User: The target is the PRD domain-containing protein from Peribacillus simplex: MKAMLELNHKEVKQIILKSDDEEKCREILNRLQLFITENEMQPTDVQWLSLVSHVSAMVDRSVNGEVIQGFHASLFSEVSHASIEMAEKVCGWITRLHEDEKYLLSIHFENIKNNKQ

The starting antibody Fv, numbered sequentially along each chain, is: VH: DVQLQESGPSLVKPSQTLSLTCSVTGDSDLPVIWSWIRKFPGNRLEYMGYVTYFGKAGYNPSLKSRISITRDTSKNQYYLDLNSVTTEDTATYYCANINLDYWGQGTLVTVSA VL: DIVLTQSPATLSVTPGNSVSLSCRASQSVDNRLHWYQQKSHESPRLLIKFASTRESGIPSRFSGSGSGTDFTLSINSVETEDFGMYFCQQNYQKLLTFGGGTKLEIK

All structures and binding outcomes here are computed predictions, not assay measurements.

What does heavy-chain Tyr53→Pro + light-chain Arg32→Tyr do?

Model: Tyr53 rests against target Asn111, while Arg32 hydrogen-bonds to the target's Phe71 backbone and forms a salt bridge with its Asp100. The mutant ranks worse, with no reliable binding pose. Proline may distort CDR-H2, and tyrosine cannot replace arginine's charge.

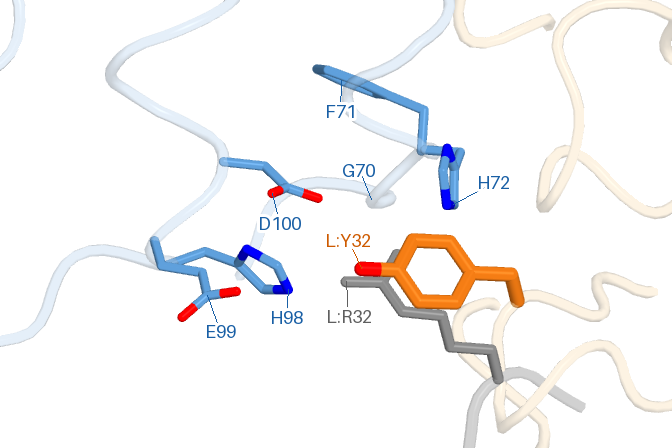
Light-chain Arg32→Tyr, with the old side chain gray, the new one orange, and target residues including Phe71 and Asp100 blue. These views use one predicted model apiece and draw its polar contacts as dashes; only those that persist from model to model count as bonds in the text.

User: And heavy-chain Tyr53→Phe + light-chain Gln89→Phe?

Model: Tyr53 touches target Asn111, and Gln89 grazes target Gln69. The prediction is about level, so the parent sequence stays. Phe53 keeps the Asn111 contact, Phe89 makes no consistent contact, and heavy-chain Asn99 reaches target Phe71. The Tyr53 hydroxyl seems dispensable here.

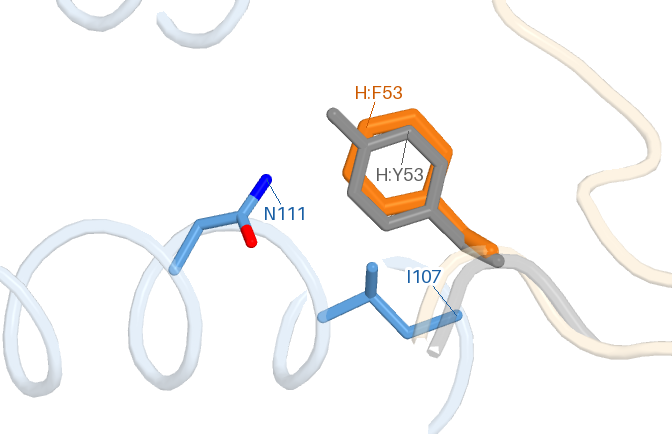
Heavy-chain Tyr53→Phe beside target Ile107 and Asn111.

User: What about heavy-chain Tyr50→Pro + light-chain Asn91→Glu?

Model: Tyr50 lies against target Leu75, and Asn91 hydrogen-bonds to the target's Gly70 backbone. This pair comes out behind in the prediction and cannot be placed confidently. Proline could disrupt the strand, or glutamate's charge could sit poorly against the target backbone.

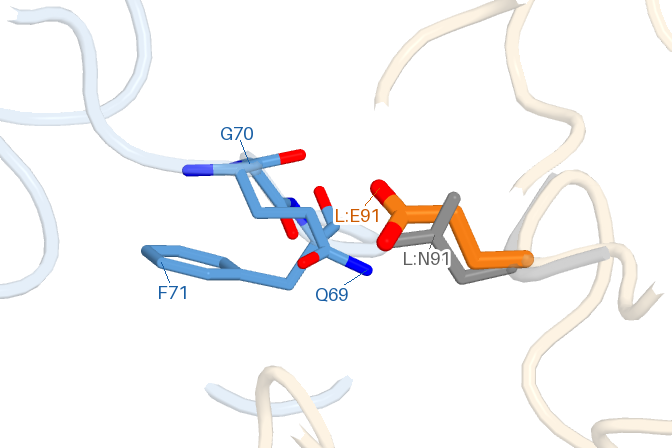
Light-chain Asn91→Glu, laid onto the parent's pose, near target Gln69, Gly70 and Phe71.

User: How does heavy-chain Phe54→Thr fare?

Model: Phe54, in CDR-H2, nestles among target Glu78, Ile107 and Glu110. The mutant is expected to be a weaker binder. Its pose is uncertain, but threonine is probably too small to cover the isoleucine and the glutamates' nonpolar stems.

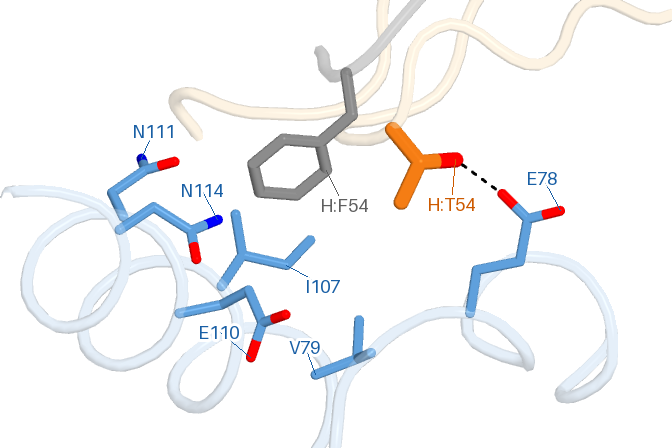
Heavy-chain Phe54→Thr among target Glu78, Ile107 and Glu110.

User: And heavy-chain Lys56→Asn + light-chain Phe50→Tyr?

Model: Lys56 hydrogen-bonds to the target's Ser77 and leans on its Glu78, while Phe50 covers target Ile68 and Gln69. The result is inferior by the score, and no dependable pose emerges. Losing lysine's reach and charge near Glu78 may hurt, though the added hydroxyl could also be responsible.

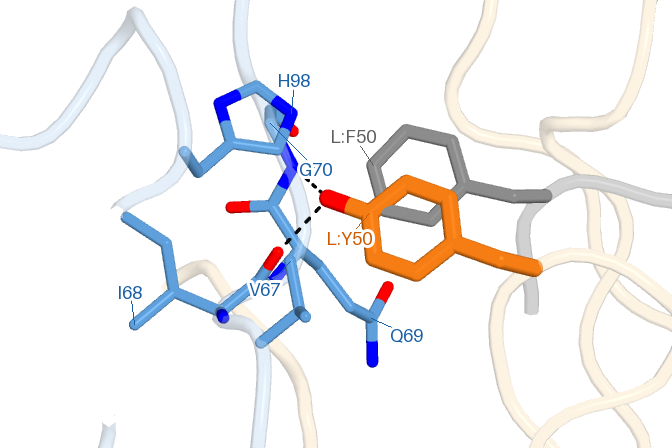
Light-chain Phe50→Tyr beside target Ile68 and Gln69.

User: What happens with heavy-chain Ile98→Tyr?

Model: Ile98, in CDR-H3, touches target Leu75. The mutant ranks far better and becomes the parent sequence. Tyr98 still meets Leu75, but the surrounding contacts shift. Heavy-chain Phe54 reaches target Val79, and light-chain Arg32 and Asn91 gain hydrogen bonds to the target's Gly70 backbone and Gln69, respectively. Some light-chain contacts with target Val67, Ile68 and Gln69 disappear. The larger, polar-tipped ring may seat the whole Fv more favorably.

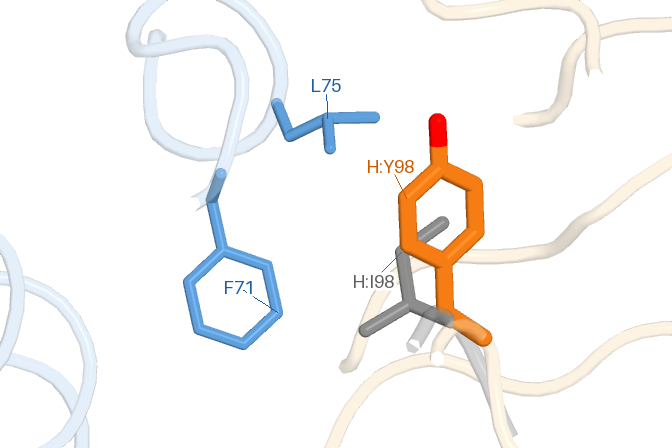
Heavy-chain Ile98→Tyr near target Phe71 and Leu75.

User: What about heavy-chain Tyr98→Phe + light-chain His34→Ser?

Model: Tyr98 sits on target Leu75, and His34 only brushes target Gln69. This mutant comes out far behind in the prediction. Phe98 has no stable contact, Ser34 hydrogen-bonds to Gln69, and the light chain regains target Val67 and Ile68 while losing bonds to target Gly70 and Ser74. Removing the hydroxyl may undo the new seating, but Ser34 could contribute.

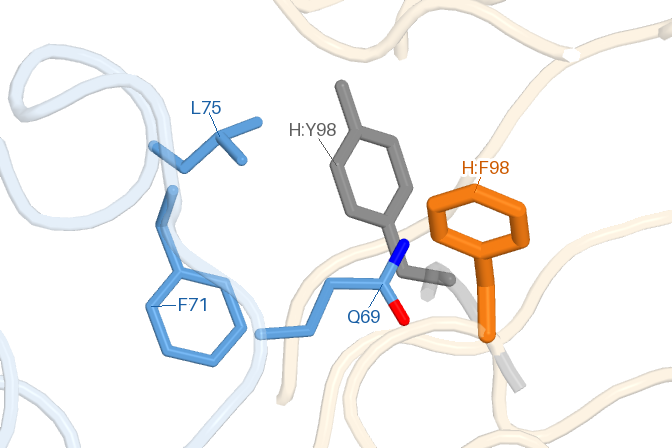
Heavy-chain Tyr98→Phe with target Gln69, Phe71 and Leu75.

User: And light-chain Gln93→Asn + Lys94→Glu?

Model: In CDR-L3, Gln93 makes no lasting contact, while Lys94 touches the target's His72 and Leu75 and hydrogen-bonds to its Ser74. The pair is superior by the score and is carried forward. Asn93 bonds through its backbone to His72, Glu94 keeps lysine's contacts, and light-chain Arg32 loses its bond to target Gly70. The new bond or an acid near histidine might help, but neither mutation is isolated.

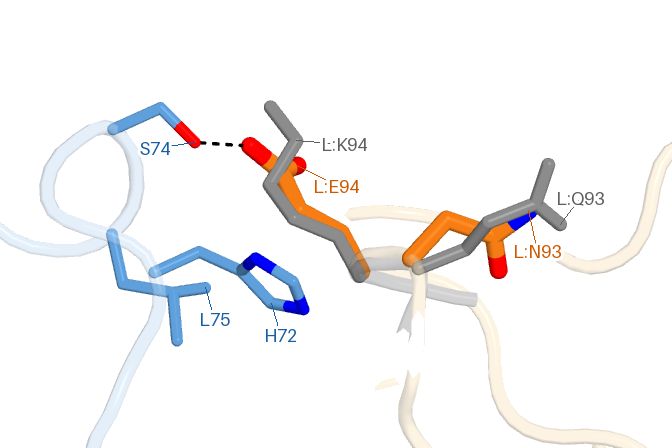
Light-chain Gln93→Asn + Lys94→Glu beside target His72, Ser74 and Leu75.

User: How about heavy-chain Asn99→Leu + light-chain Asn93→Lys?

Model: Asn99 rests on target Gln69, and Asn93 has that backbone bond to target His72. Expected to be a stronger binder, this mutant becomes the parent sequence. Leu99 lies against target Gly70 and Phe71, heavy-chain Tyr98 gains His72, and light-chain Asn91 bonds to the Gly70 backbone. Lys93 only skims His72, and light-chain Tyr92 loses its backbone bond there. Added nonpolar packing plausibly outweighs the lost bonds, though either mutation could drive the gain.

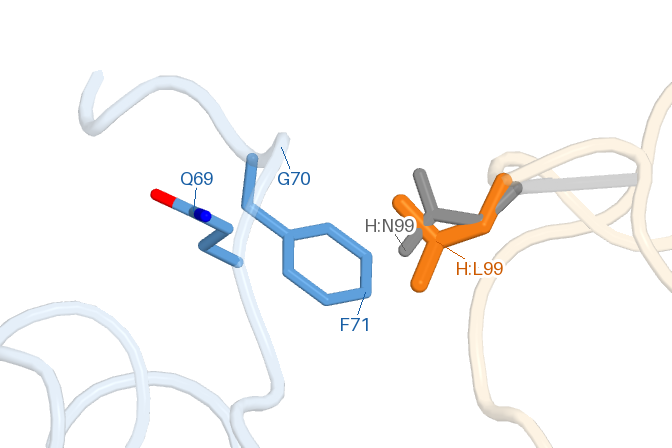
Heavy-chain Asn99→Leu near target Gln69, Gly70 and Phe71.

User: What does heavy-chain Ile33→Val + light-chain Asn91→Ser do?

Model: Ile33, in CDR-H1, contacts target Phe71, Leu75 and Phe76, while Asn91 hydrogen-bonds to target Gly70 and His72. The ranking hardly moves, so neither mutation is kept. Val33 retains only Phe71, and Ser91 only the backbone bond to His72. Heavy-chain Val32 picks up target Phe76 and Leu104, perhaps compensating.

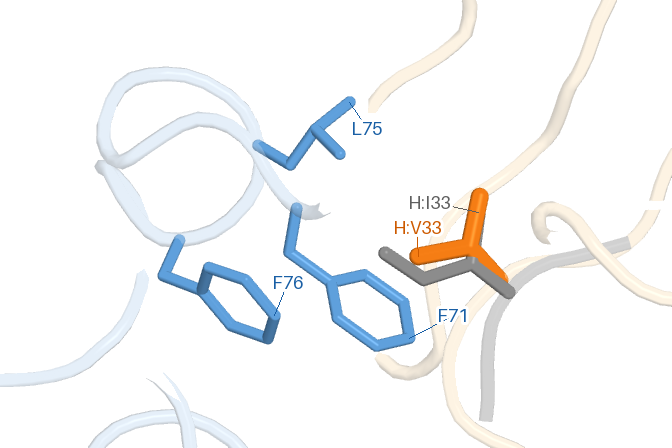
Heavy-chain Ile33→Val facing target Phe71, Leu75 and Phe76.

User: And heavy-chain Tyr50→Gln + Tyr98→Arg?

Model: Both tyrosines press on target Leu75, and Tyr98 also meets target Phe71 and His72. The mutant ranks far worse, without a trustworthy pose. A polar amide and a charged group probably suit this hydrophobic patch poorly.

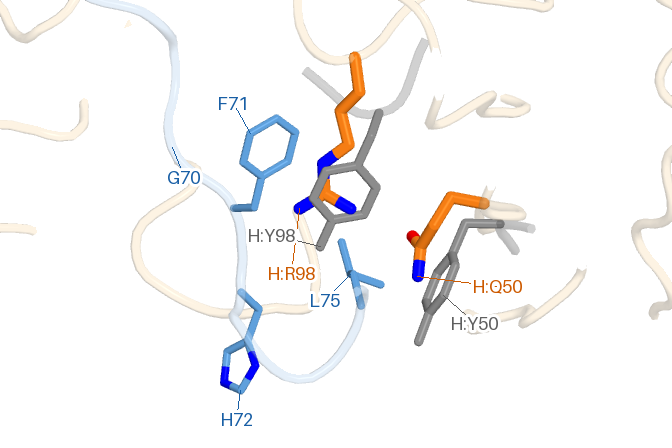
Heavy-chain Tyr50→Gln + Tyr98→Arg around target Phe71, His72 and Leu75.

User: What about heavy-chain Pro31→Ala + Asp101→Asn?

Model: Neither Pro31 in CDR-H1 nor Asp101 in CDR-H3 consistently touches the target. Predicted binding is essentially unchanged, and the parent sequence stays. The replacements also make no regular contact, which may explain the tie, although heavy-chain Asp29 gains a salt bridge to target Arg61 and heavy-chain Leu30 reaches target Ile68.

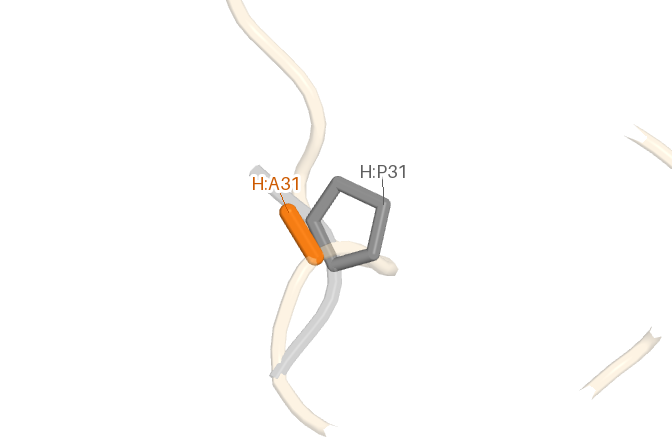
Heavy-chain Pro31→Ala, with no target residue close enough to draw.

User: How does heavy-chain Thr52→Arg + Asp101→Asn fare?

Model: Thr52 touches the target's Leu75 and hydrogen-bonds to its Glu78, while Asp101 has no regular target partner. The mutant ranks about the same and is not kept. Arg52 holds Leu75 and bonds instead to the target's Ser74 backbone and Ser77, while Asn101 stays unengaged. Heavy-chain Lys56 loses its Ser74 bond, and light-chain Arg32 regains target Gly70. This looks like an even trade of hydrogen bonds.

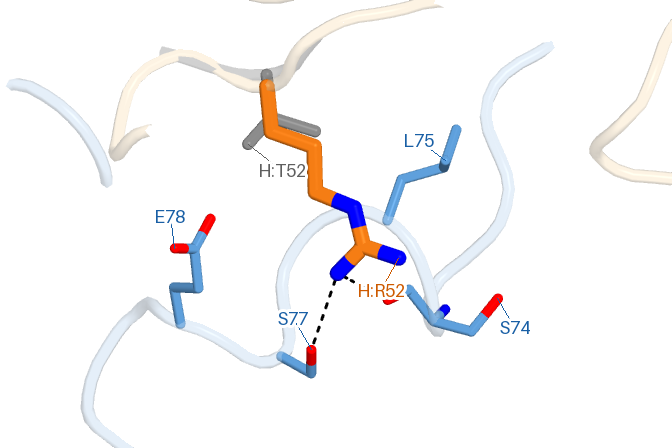
Heavy-chain Thr52→Arg beside target Ser74, Leu75, Ser77 and Glu78.

User: And heavy-chain Ile33→Val alone?

Model: Ile33 spans target Phe71, Leu75 and Phe76. The prediction comes out roughly even, leaving the parent sequence in place. Val33 merely grazes Phe71 and Leu75, but heavy-chain Val32 again takes up Phe76, apparently offsetting the smaller side chain.

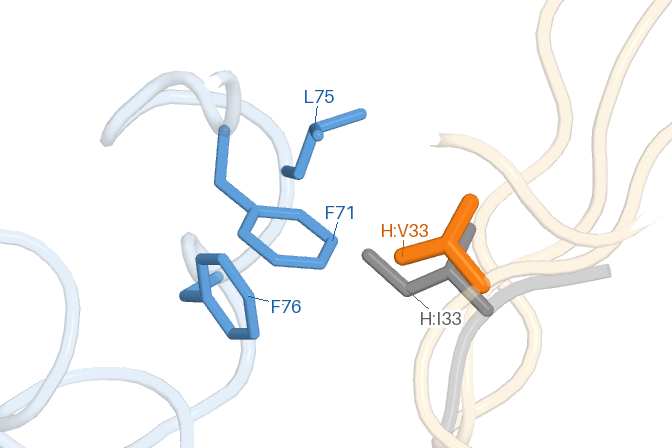
Heavy-chain Ile33→Val near target Phe71, Leu75 and Phe76.

User: What happens with heavy-chain Ile33→Pro + Phe54→His?

Model: Ile33 covers that same patch, and Phe54 fits among target Glu78, Val79, Ile107 and Glu110. This is expected to be a much weaker binder. Pro33 keeps only target Leu75, and His54 makes just glancing contacts. Other contacts rearrange, with heavy-chain Tyr98 losing target His72. Proline may reshape CDR-H1, and the smaller, more polar histidine probably fills phenylalanine's place poorly.

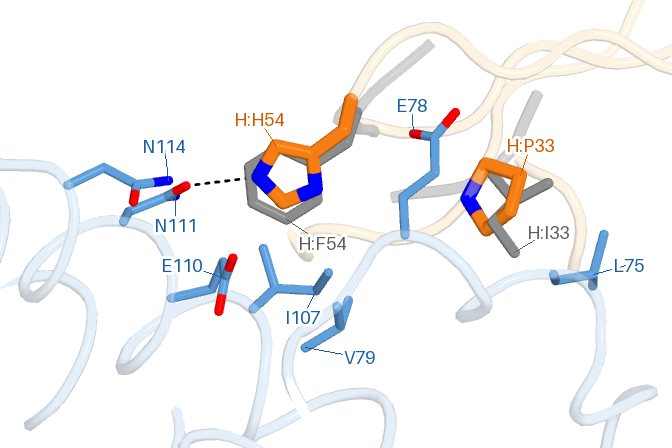
Heavy-chain Ile33→Pro + Phe54→His with target Leu75, Glu78, Val79, Ile107 and Glu110.

User: How about heavy-chain Tyr98→Phe + light-chain Phe50→Ile?

Model: Tyr98 contacts target Phe71, His72 and Leu75, and Phe50 rests on target Gln69. By the score, the mutant is far inferior. Ile50 keeps Gln69, but Phe98 now meets target Phe71 and Leu104. Despite some gains elsewhere, heavy-chain Ile33, Tyr53 and Phe54 lose target Phe71, Ile107 and Val79, respectively. Both Phe98 mutants suggest that the hydroxyl helps position the ring, although each carries another mutation.

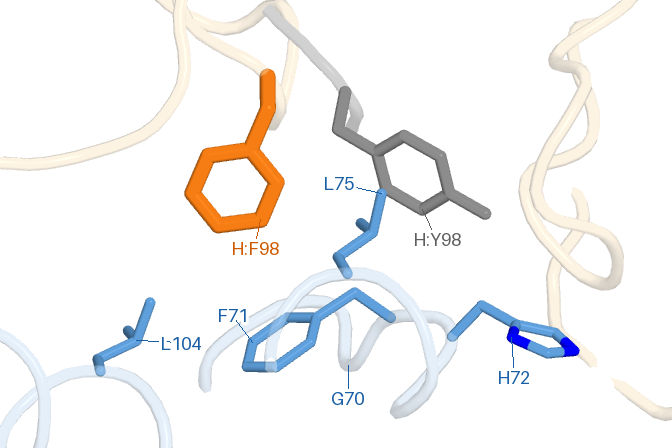
Heavy-chain Tyr98→Phe among target Phe71, His72, Leu75 and Leu104.

User: Which design is best overall?

Model: It carries heavy-chain Ile98→Tyr + Asn99→Leu and light-chain Gln93→Lys + Lys94→Glu, ranks far better than the start, and has a confidently predicted interface. Its sequence is: VH: DVQLQESGPSLVKPSQTLSLTCSVTGDSDLPVIWSWIRKFPGNRLEYMGYVTYFGKAGYNPSLKSRISITRDTSKNQYYLDLNSVTTEDTATYYCANYLLDYWGQGTLVTVSA VL: DIVLTQSPATLSVTPGNSVSLSCRASQSVDNRLHWYQQKSHESPRLLIKFASTRESGIPSRFSGSGSGTDFTLSINSVETEDFGMYFCQQNYKELLTFGGGTKLEIK

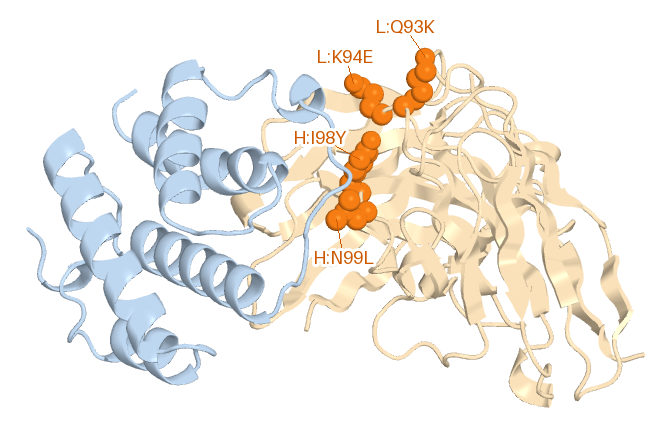
The final complex, with the target pale blue, the binder pale orange, and side chains that differ from the start as orange spheres.

User: What does this target want from a binder?

Model: The predictions favor aromatic and nonpolar cover over target Phe71, Leu75 and Phe76. Heavy-chain Tyr98 has the clearest support, joined by Leu99, Tyr50 and isoleucine or valine at 33 on the same chain. They also favor heavy-chain Phe54 against target Val79 and Ile107, with tyrosine or phenylalanine beside it at 53.

Polar side chains supply the surrounding hydrogen bonds: heavy-chain Asp29 to target His54, heavy-chain Thr52 and Lys56 to target Glu78 and Ser74, and light-chain Asn91 and Glu94 to target Gly70, His72 and Ser74. Some of these bonds appear exchangeable.

The predictions argue against a small polar residue at heavy-chain 54. On evidence from paired mutations only, they also disfavor phenylalanine or arginine at heavy-chain 98 and proline at heavy-chain 33, 50 or 53.